Scientist: The target is a type II toxin-antitoxin system VapC family toxin from an Acidobacteriota bacterium.

Target sequence: MRILLDTHVLIWYLEGNQGLSRTNRQKIVDPDNEIFFSLAGFWEIAIKAGTNKLKISRSLSEILQQLSAQSIQVLNIQPGHILQLATLPFHHRDPFDRMMIAQAQVEFLPVLTHDSAFADYGIKLI

Starting binder: SSDEAFEKLEEKAEELFEKMVEKIKEAKEKGASRETIIKLARKYLKKLAKLMAEFMKLAKEREEKQ

All structures and binding effects here are inferred by computation rather than observed.

The first mutant is F17W+I38Y+A49Y. The binder's Phe17 rests on the target's Trp43, Leu85, Pro95 and Phe96, while positions 38 and 49 hardly engage. How does recognition change?

Colleague: It is predicted to stay about the same, so we keep the starting design. Trp17 trades target Phe96 for Met99, Tyr38 meets Pro79, and Tyr49 reaches Leu39 and Trp43, for no net benefit.

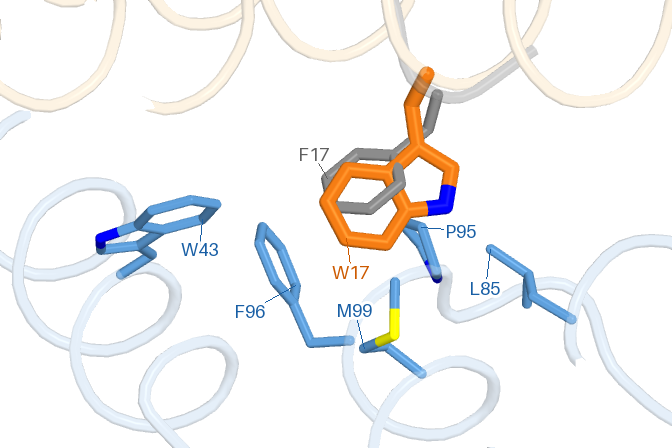
F17W by target Trp43, Leu85 and Pro95, with the old side chain gray, the new orange and target residues blue. Only one of the repeated predictions is pictured each time, with dashes for its possible hydrogen bonds; the text follows the consensus of the predictions, so the two can differ.

Scientist: Would F17W+I24V leave binding unaffected? Phe17 is in that same patch, and the binder's Ile24 touches target Ala86.

Colleague: No, predicted binding drops sharply. Trp17 shifts toward target Ala40 and Ile77, leaving Leu85, and Val24 adds Ile82. Since tryptophan was tolerated before, the shorter valine or the pairing may unsettle the helices.

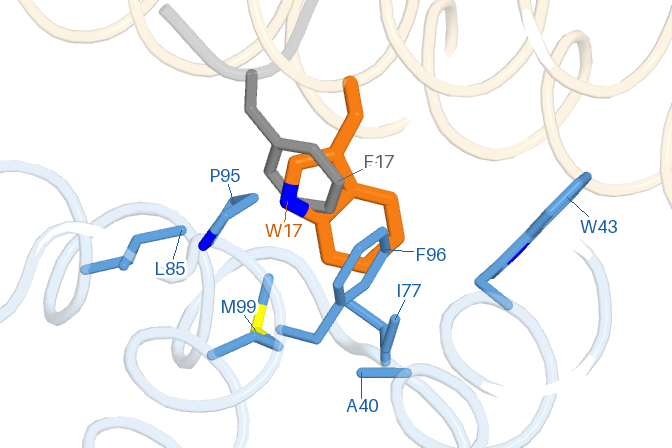
F17W among target Ala40, Trp43, Ile77 and Leu85.

Scientist: F6H+I37Y changes residues lying against target Gly50 and Leu83, respectively. How well does that bind?

Colleague: Probably less well than the incumbent. His6 and Tyr37 keep the same partners, so contacts don't explain it. Both are more polar, which may suit these nonpolar spots poorly.

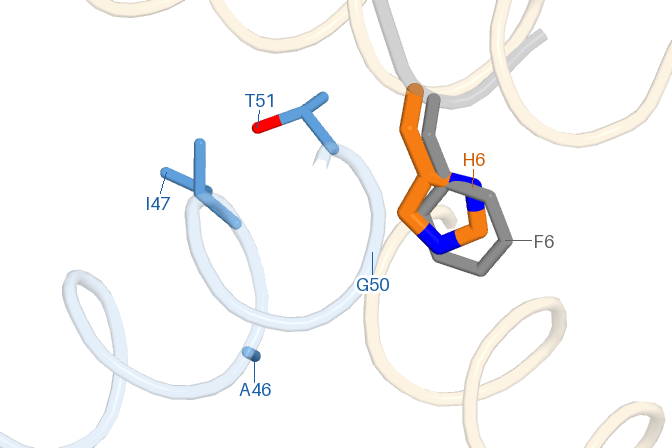
F6H near target Gly50 and Thr51.

Scientist: Does E7D+I38R cost us anything? The binder's Glu7 grazes target Thr51, and Ile38 brushes Pro79 and Leu83.

Colleague: No, binding is expected to hold about level, and the incumbent stays. Asp7 remains marginal and Arg38 leans on target Leu83. Both positions seem peripheral enough to accommodate charge.

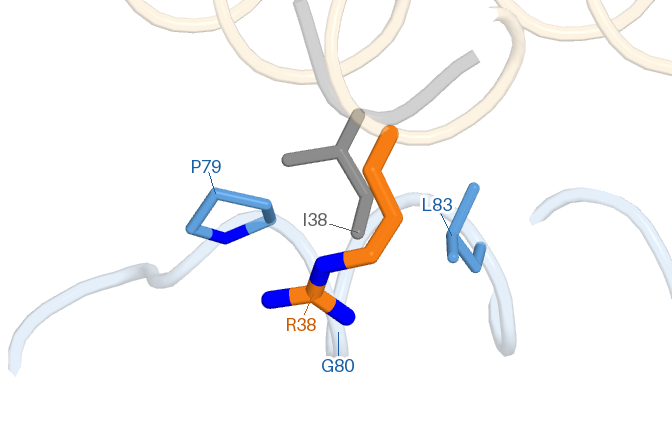
I38R beside target Pro79 and Leu83.

Scientist: Is F17D+L45Y+M52P worth it? Besides Phe17's patch, it involves the binder's Leu45, on target Ile77, Gln78, Pro79 and Ile82, and Met52, on Trp43.

Colleague: Probably not; a large fall in binding is predicted. Asp17 forms a salt bridge with target Arg98 but abandons the hydrophobic patch. Tyr45 hydrogen-bonds to the target's Ile77 backbone, and Pro52 still meets Trp43. Lost ring packing and a helix-breaking proline are both plausible causes.

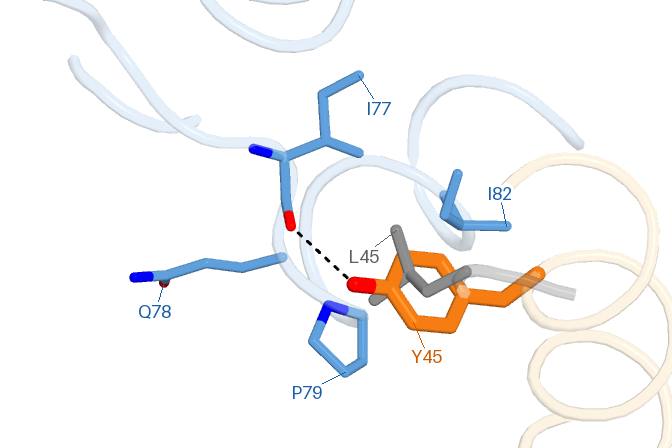
L45Y beside target Ile77, Gln78, Pro79 and Ile82.

Scientist: The binder's Glu10 lies against target Ile47 and Thr51 and forms a salt bridge with Lys53. Its Lys25 just reaches Ala86. What does E10I+K25M do to recognition?

Colleague: It worsens greatly in the prediction. Ile10 touches target Ile47 and Gly50, while Met25 finds Phe90 and Arg98. The new packing may not make up for the missing salt bridge.

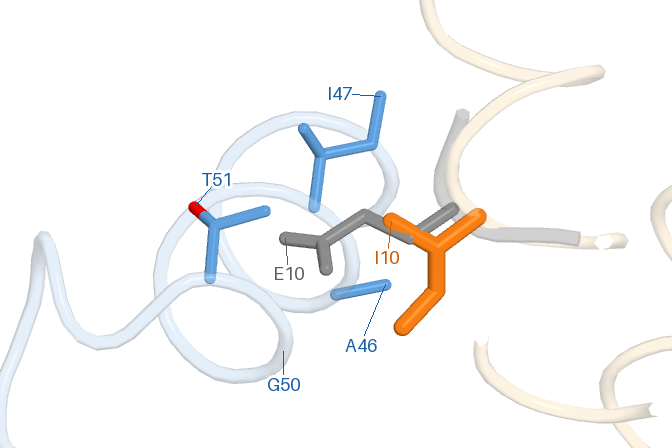
E10I near target Ile47 and Gly50, with the old binder laid onto the new pose.

Scientist: Would binding be unaffected by F6L+A49I+A59Y? The binder's Phe6 covers target Gly50, Ala49 has no stable partner, and Ala59 touches target Leu60.

Colleague: No, predicted binding rises, making this the incumbent. Leu6 keeps target Gly50, Ile49 reaches Trp43, and Tyr59 spans Gly50 and Leu60. Replacing two alanines plausibly fills empty space, though no mutation can be credited alone.

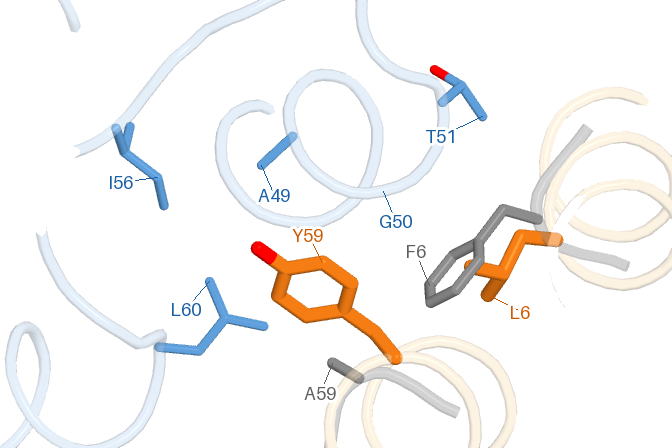
A59Y and F6L around target Gly50 and Leu60.

Scientist: On that background, how well does A13R+A41N bind? The binder's Ala13 skims target Ile47, and Ala41 sits against Pro79 and Ile82.

Colleague: Probably far less well. No reliable bound arrangement emerges, so new contacts can't be read. Either mutation could be forcing a polar group against hydrophobic surface.

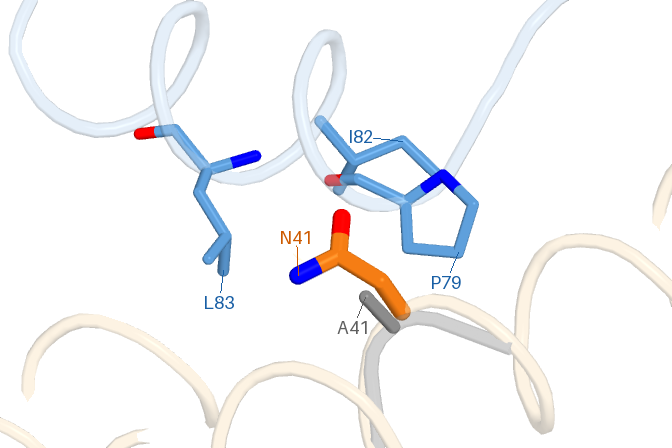
A41N by target Pro79, Ile82 and Leu83, with the mutant laid onto the earlier pose.

Scientist: Is there a price for L6K+E63F? The binder's Leu6 is on target Gly50, and Glu63 now only brushes Ser59 and Leu60.

Colleague: Yes, a heavy loss of predicted binding. Lys6 hydrogen-bonds to the target's Gly50 backbone and Phe63 lies on Arg58 and Ser59, but the binder's Glu10 slips off target Thr51. With the histidine result, this suggests position 6 prefers a nonpolar residue, though neither test isolates it.

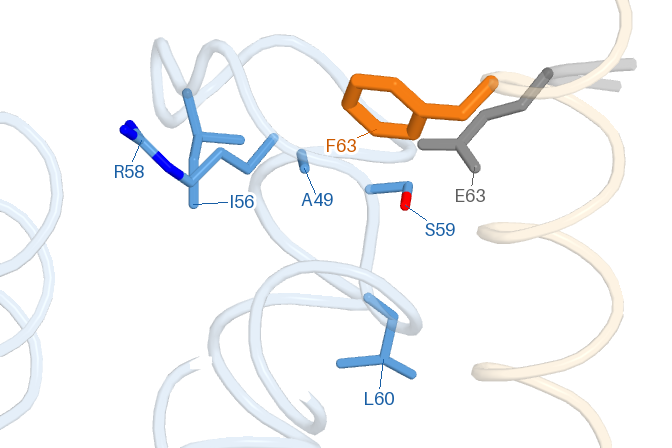
E63F next to target Arg58, Ser59 and Leu60.

Scientist: Is E10D+F17M+R62E worthwhile? Glu10 pairs with target Lys53, Phe17 now touches Leu85, Pro95, Phe96 and Met99, and the binder's Arg62 hydrogen-bonds to the target's Gly50 backbone.

Colleague: Probably not; binding is predicted to fall steeply. Asp10 keeps only target Ile47, Met17 keeps only Pro95, and Glu62 disengages. Aspartate retains the charge but appears too short for the salt bridge, and methionine lacks a ring's broad face.

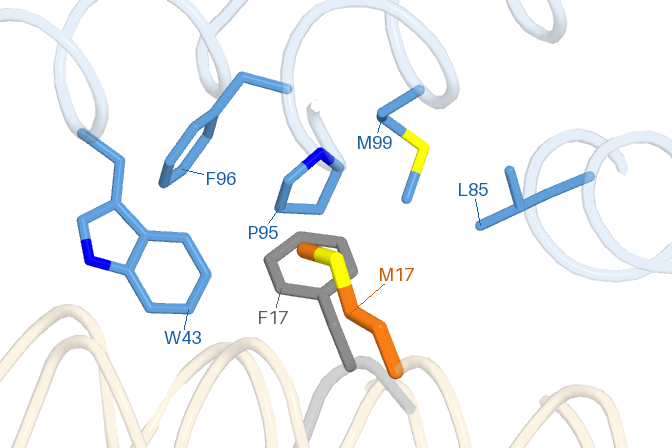
F17M among target Leu85, Pro95, Phe96 and Met99.

Scientist: How does E14F+F17W alter recognition? The binder's Glu14 has no lasting contact, and Phe17 occupies the patch around target Pro95.

Colleague: Predicted recognition improves, and both mutations carry forward. Phe14 covers target Pro95 and Phe96, while Trp17 takes Trp43, Leu85, Pro95 and Met99. Tryptophan brought no gain in its earlier combinations, so Phe14 may be supplying the Phe96 contact it gives up.

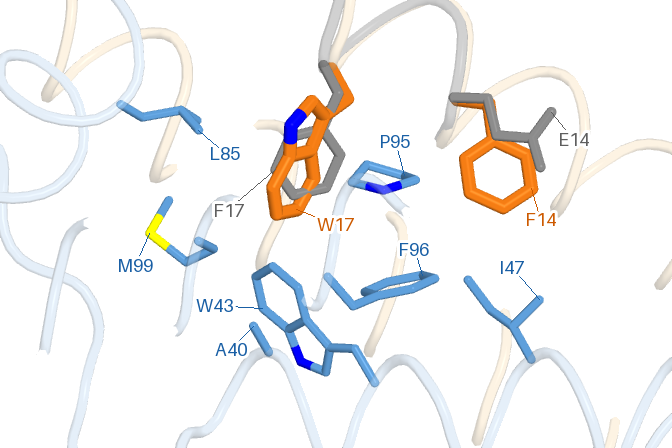
F17W and E14F by target Trp43, Pro95, Phe96 and Met99.

Scientist: Does K25G+R42Q+M56I leave binding as it is? Those residues touch target Ala86, Pro79 and Phe42, respectively.

Colleague: No, computed binding drops a long way, with no trustworthy placement of the binder. Glycine may loosen the first helix, or branched isoleucine may lack methionine's reach, but the causes can't be separated.

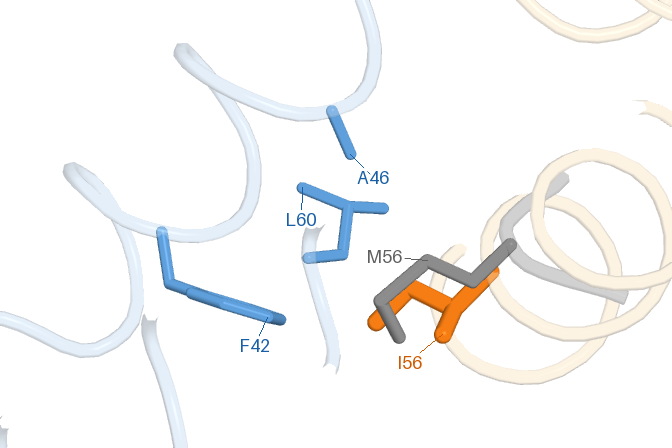
M56I near target Phe42, Ala46 and Leu60.

Scientist: The binder's Arg34 grazes target Leu83, and Leu45 contacts Ile77, Gln78 and Ile82. After R34Y+L45Q, how well does it bind?

Colleague: Probably much less well. Tyr34 settles on target Leu83, and Gln45 touches Pro79 and Ile82 and hydrogen-bonds to the Ile77 backbone. Tyr45 made that bond too, also in a much poorer mutant, so it may be a weak substitute for aliphatic packing.

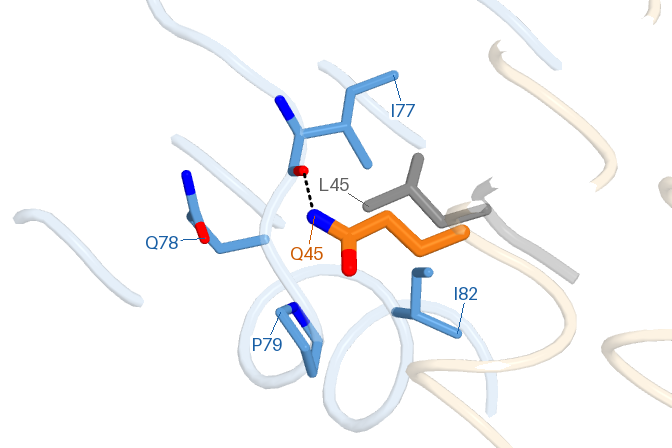
L45Q alongside target Ile77, Pro79 and Ile82.

Scientist: Does F14L+F55W cost any binding? The binder's Phe14 covers target Pro95 and Phe96, and Phe55 lies across Ala46, Ile47, Gly50 and Thr51.

Colleague: Yes, a great deal by prediction, and the bound arrangement becomes uncertain. Leucine may cover too little, or tryptophan may be too bulky so close to the target's helix.

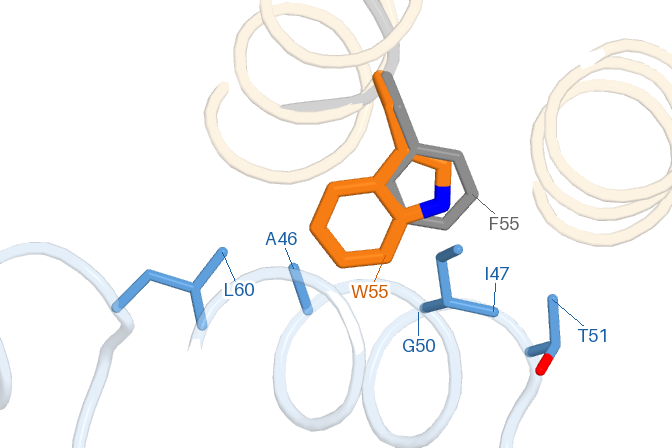
F55W by target Ala46, Ile47, Gly50 and Thr51, with the mutant laid onto the earlier pose.

Scientist: What about E10M+L48Y, worth having? Glu10 holds its salt bridge to target Lys53, and the binder's Leu48 touches Trp43.

Colleague: Probably not; predicted binding is far weaker, with no dependable docking. Tyrosine might crowd target Trp43. Also, all three replacements of Glu10 belong to much poorer mutants, which suggests its charge and length both matter.

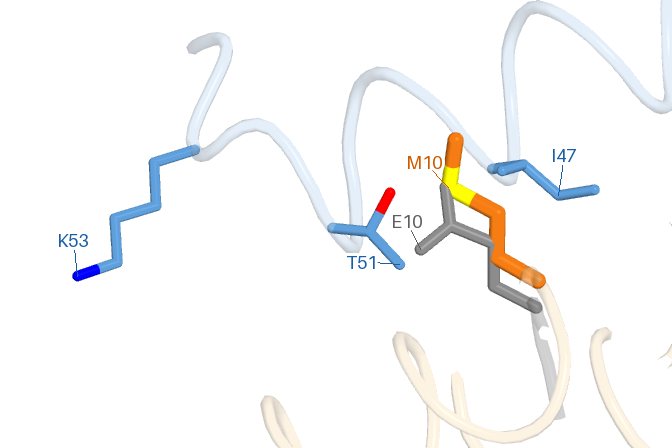
E10M near target Ile47, Thr51 and Lys53.

Scientist: How does F55Q+Y59L affect recognition? The binder's Phe55 spans that stretch from target Ala46 to Thr51, and Tyr59 touches target Ala49, Gly50 and Leu60.

Colleague: Modelled recognition worsens markedly. Gln55 hydrogen-bonds to target Trp43 and keeps Ile47, while Leu59 meets Ala46 and Leu60. Both leave target Gly50, whose lack of a side chain probably makes a good platform for flat rings.

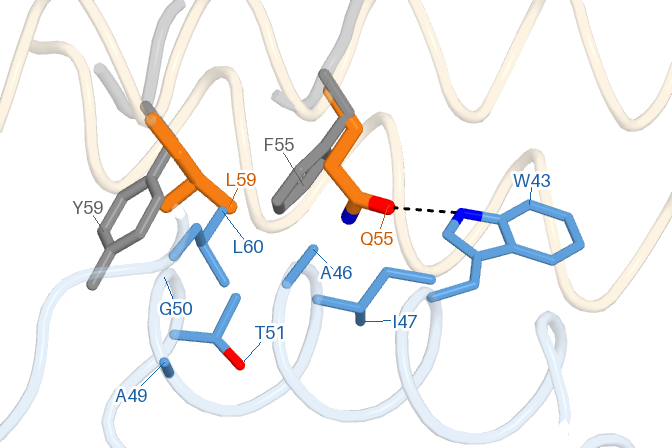
Y59L and F55Q around target Trp43, Ala46, Gly50 and Leu60.

Scientist: Would A13F+R62K leave binding unchanged? The binder's Ala13 has no consistent partner now, and Arg62 rests on target Gly50, hydrogen-bonding to its backbone.

Colleague: No, binding is predicted to rise, and this becomes the incumbent. Phe13 nestles against target Trp43, Ile47 and Phe96, while Lys62 loses the bond and only skims Gly50 and Asn52. Filling that hydrophobic gap is the likelier explanation, consistent with arginine at 13 appearing in a much poorer mutant.

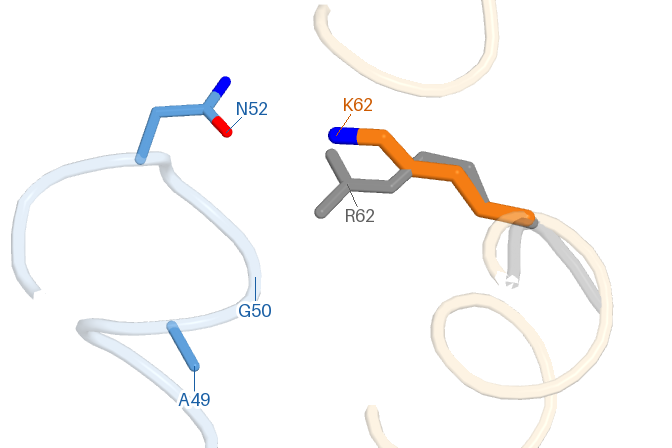
R62K near target Ala49, Gly50 and Asn52.

Scientist: And how well does W17Y+L45V bind? Trp17 touches target Trp43, Leu85, Pro95 and Met99, and Leu45 touches Ile77, Gln78 and Ile82.

Colleague: Probably about as well as before, so the incumbent stays. Tyr17 loses target Trp43 but hydrogen-bonds to the Pro95 backbone, and Val45 retains Ile77 and Ile82. Keeping one aromatic and the other aliphatic seems sufficient.

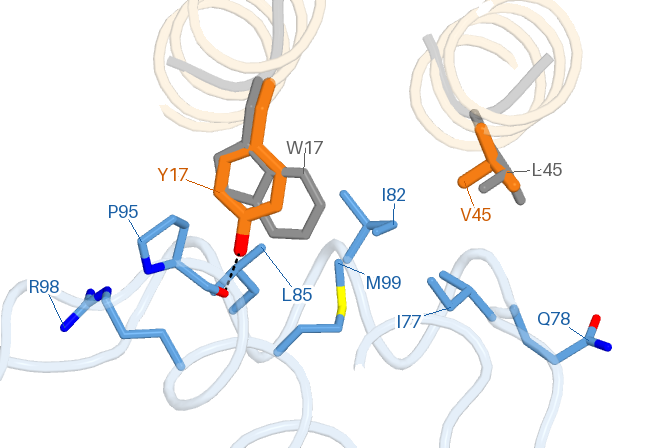
W17Y and L45V with target Ile77, Ile82, Leu85, Pro95 and Met99.

Scientist: Which design is best overall?

Colleague: The one carrying F6L+A13F+E14F+F17W+A49I+A59Y+R62K. It is predicted to bind far better than the start, with a confidently modelled interface.

Final binder: SSDEALEKLEEKFFELWEKMVEKIKEAKEKGASRETIIKLARKYLKKLIKLMAEFMKLYKEKEEKQ

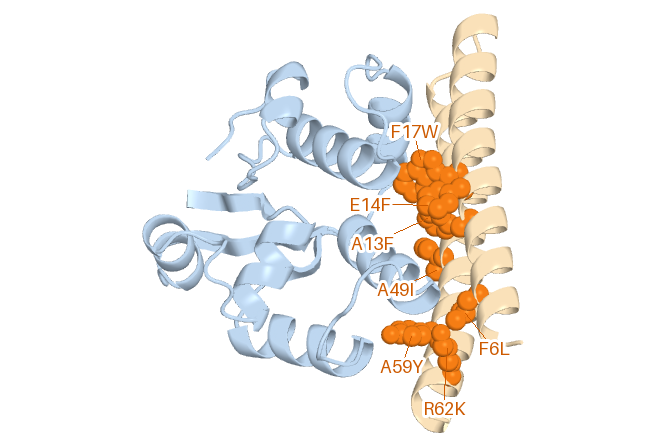
The final complex, with the target pale blue, the binder pale orange and side chains differing from the start as orange spheres.

Scientist: So what does this target want from a binder?

Colleague: The predictions favor broad hydrophobic coverage from both helices. Aromatic residues at binder positions 13, 14 and 17 cover target Trp43, Leu85, Pro95 and Phe96, with tryptophan or tyrosine suiting 17. The binder's Phe55 and Tyr59 lie over target Gly50, joined by a nonpolar residue at 6.

They also favor the binder's Leu48, Ile49 and Met52 around target Trp43, its Met56 against target Phe42, and a small residue at 41 and an aliphatic one at 45 facing target Ile82. Keep the binder's Glu10 for its salt bridge to target Lys53.

Avoid charged or amide side chains on the hydrophobic patches, proline or glycine within the helices, and trading nonpolar packing for a lone hydrogen bond. Because the mutations came in groups, each single-position preference remains an inference.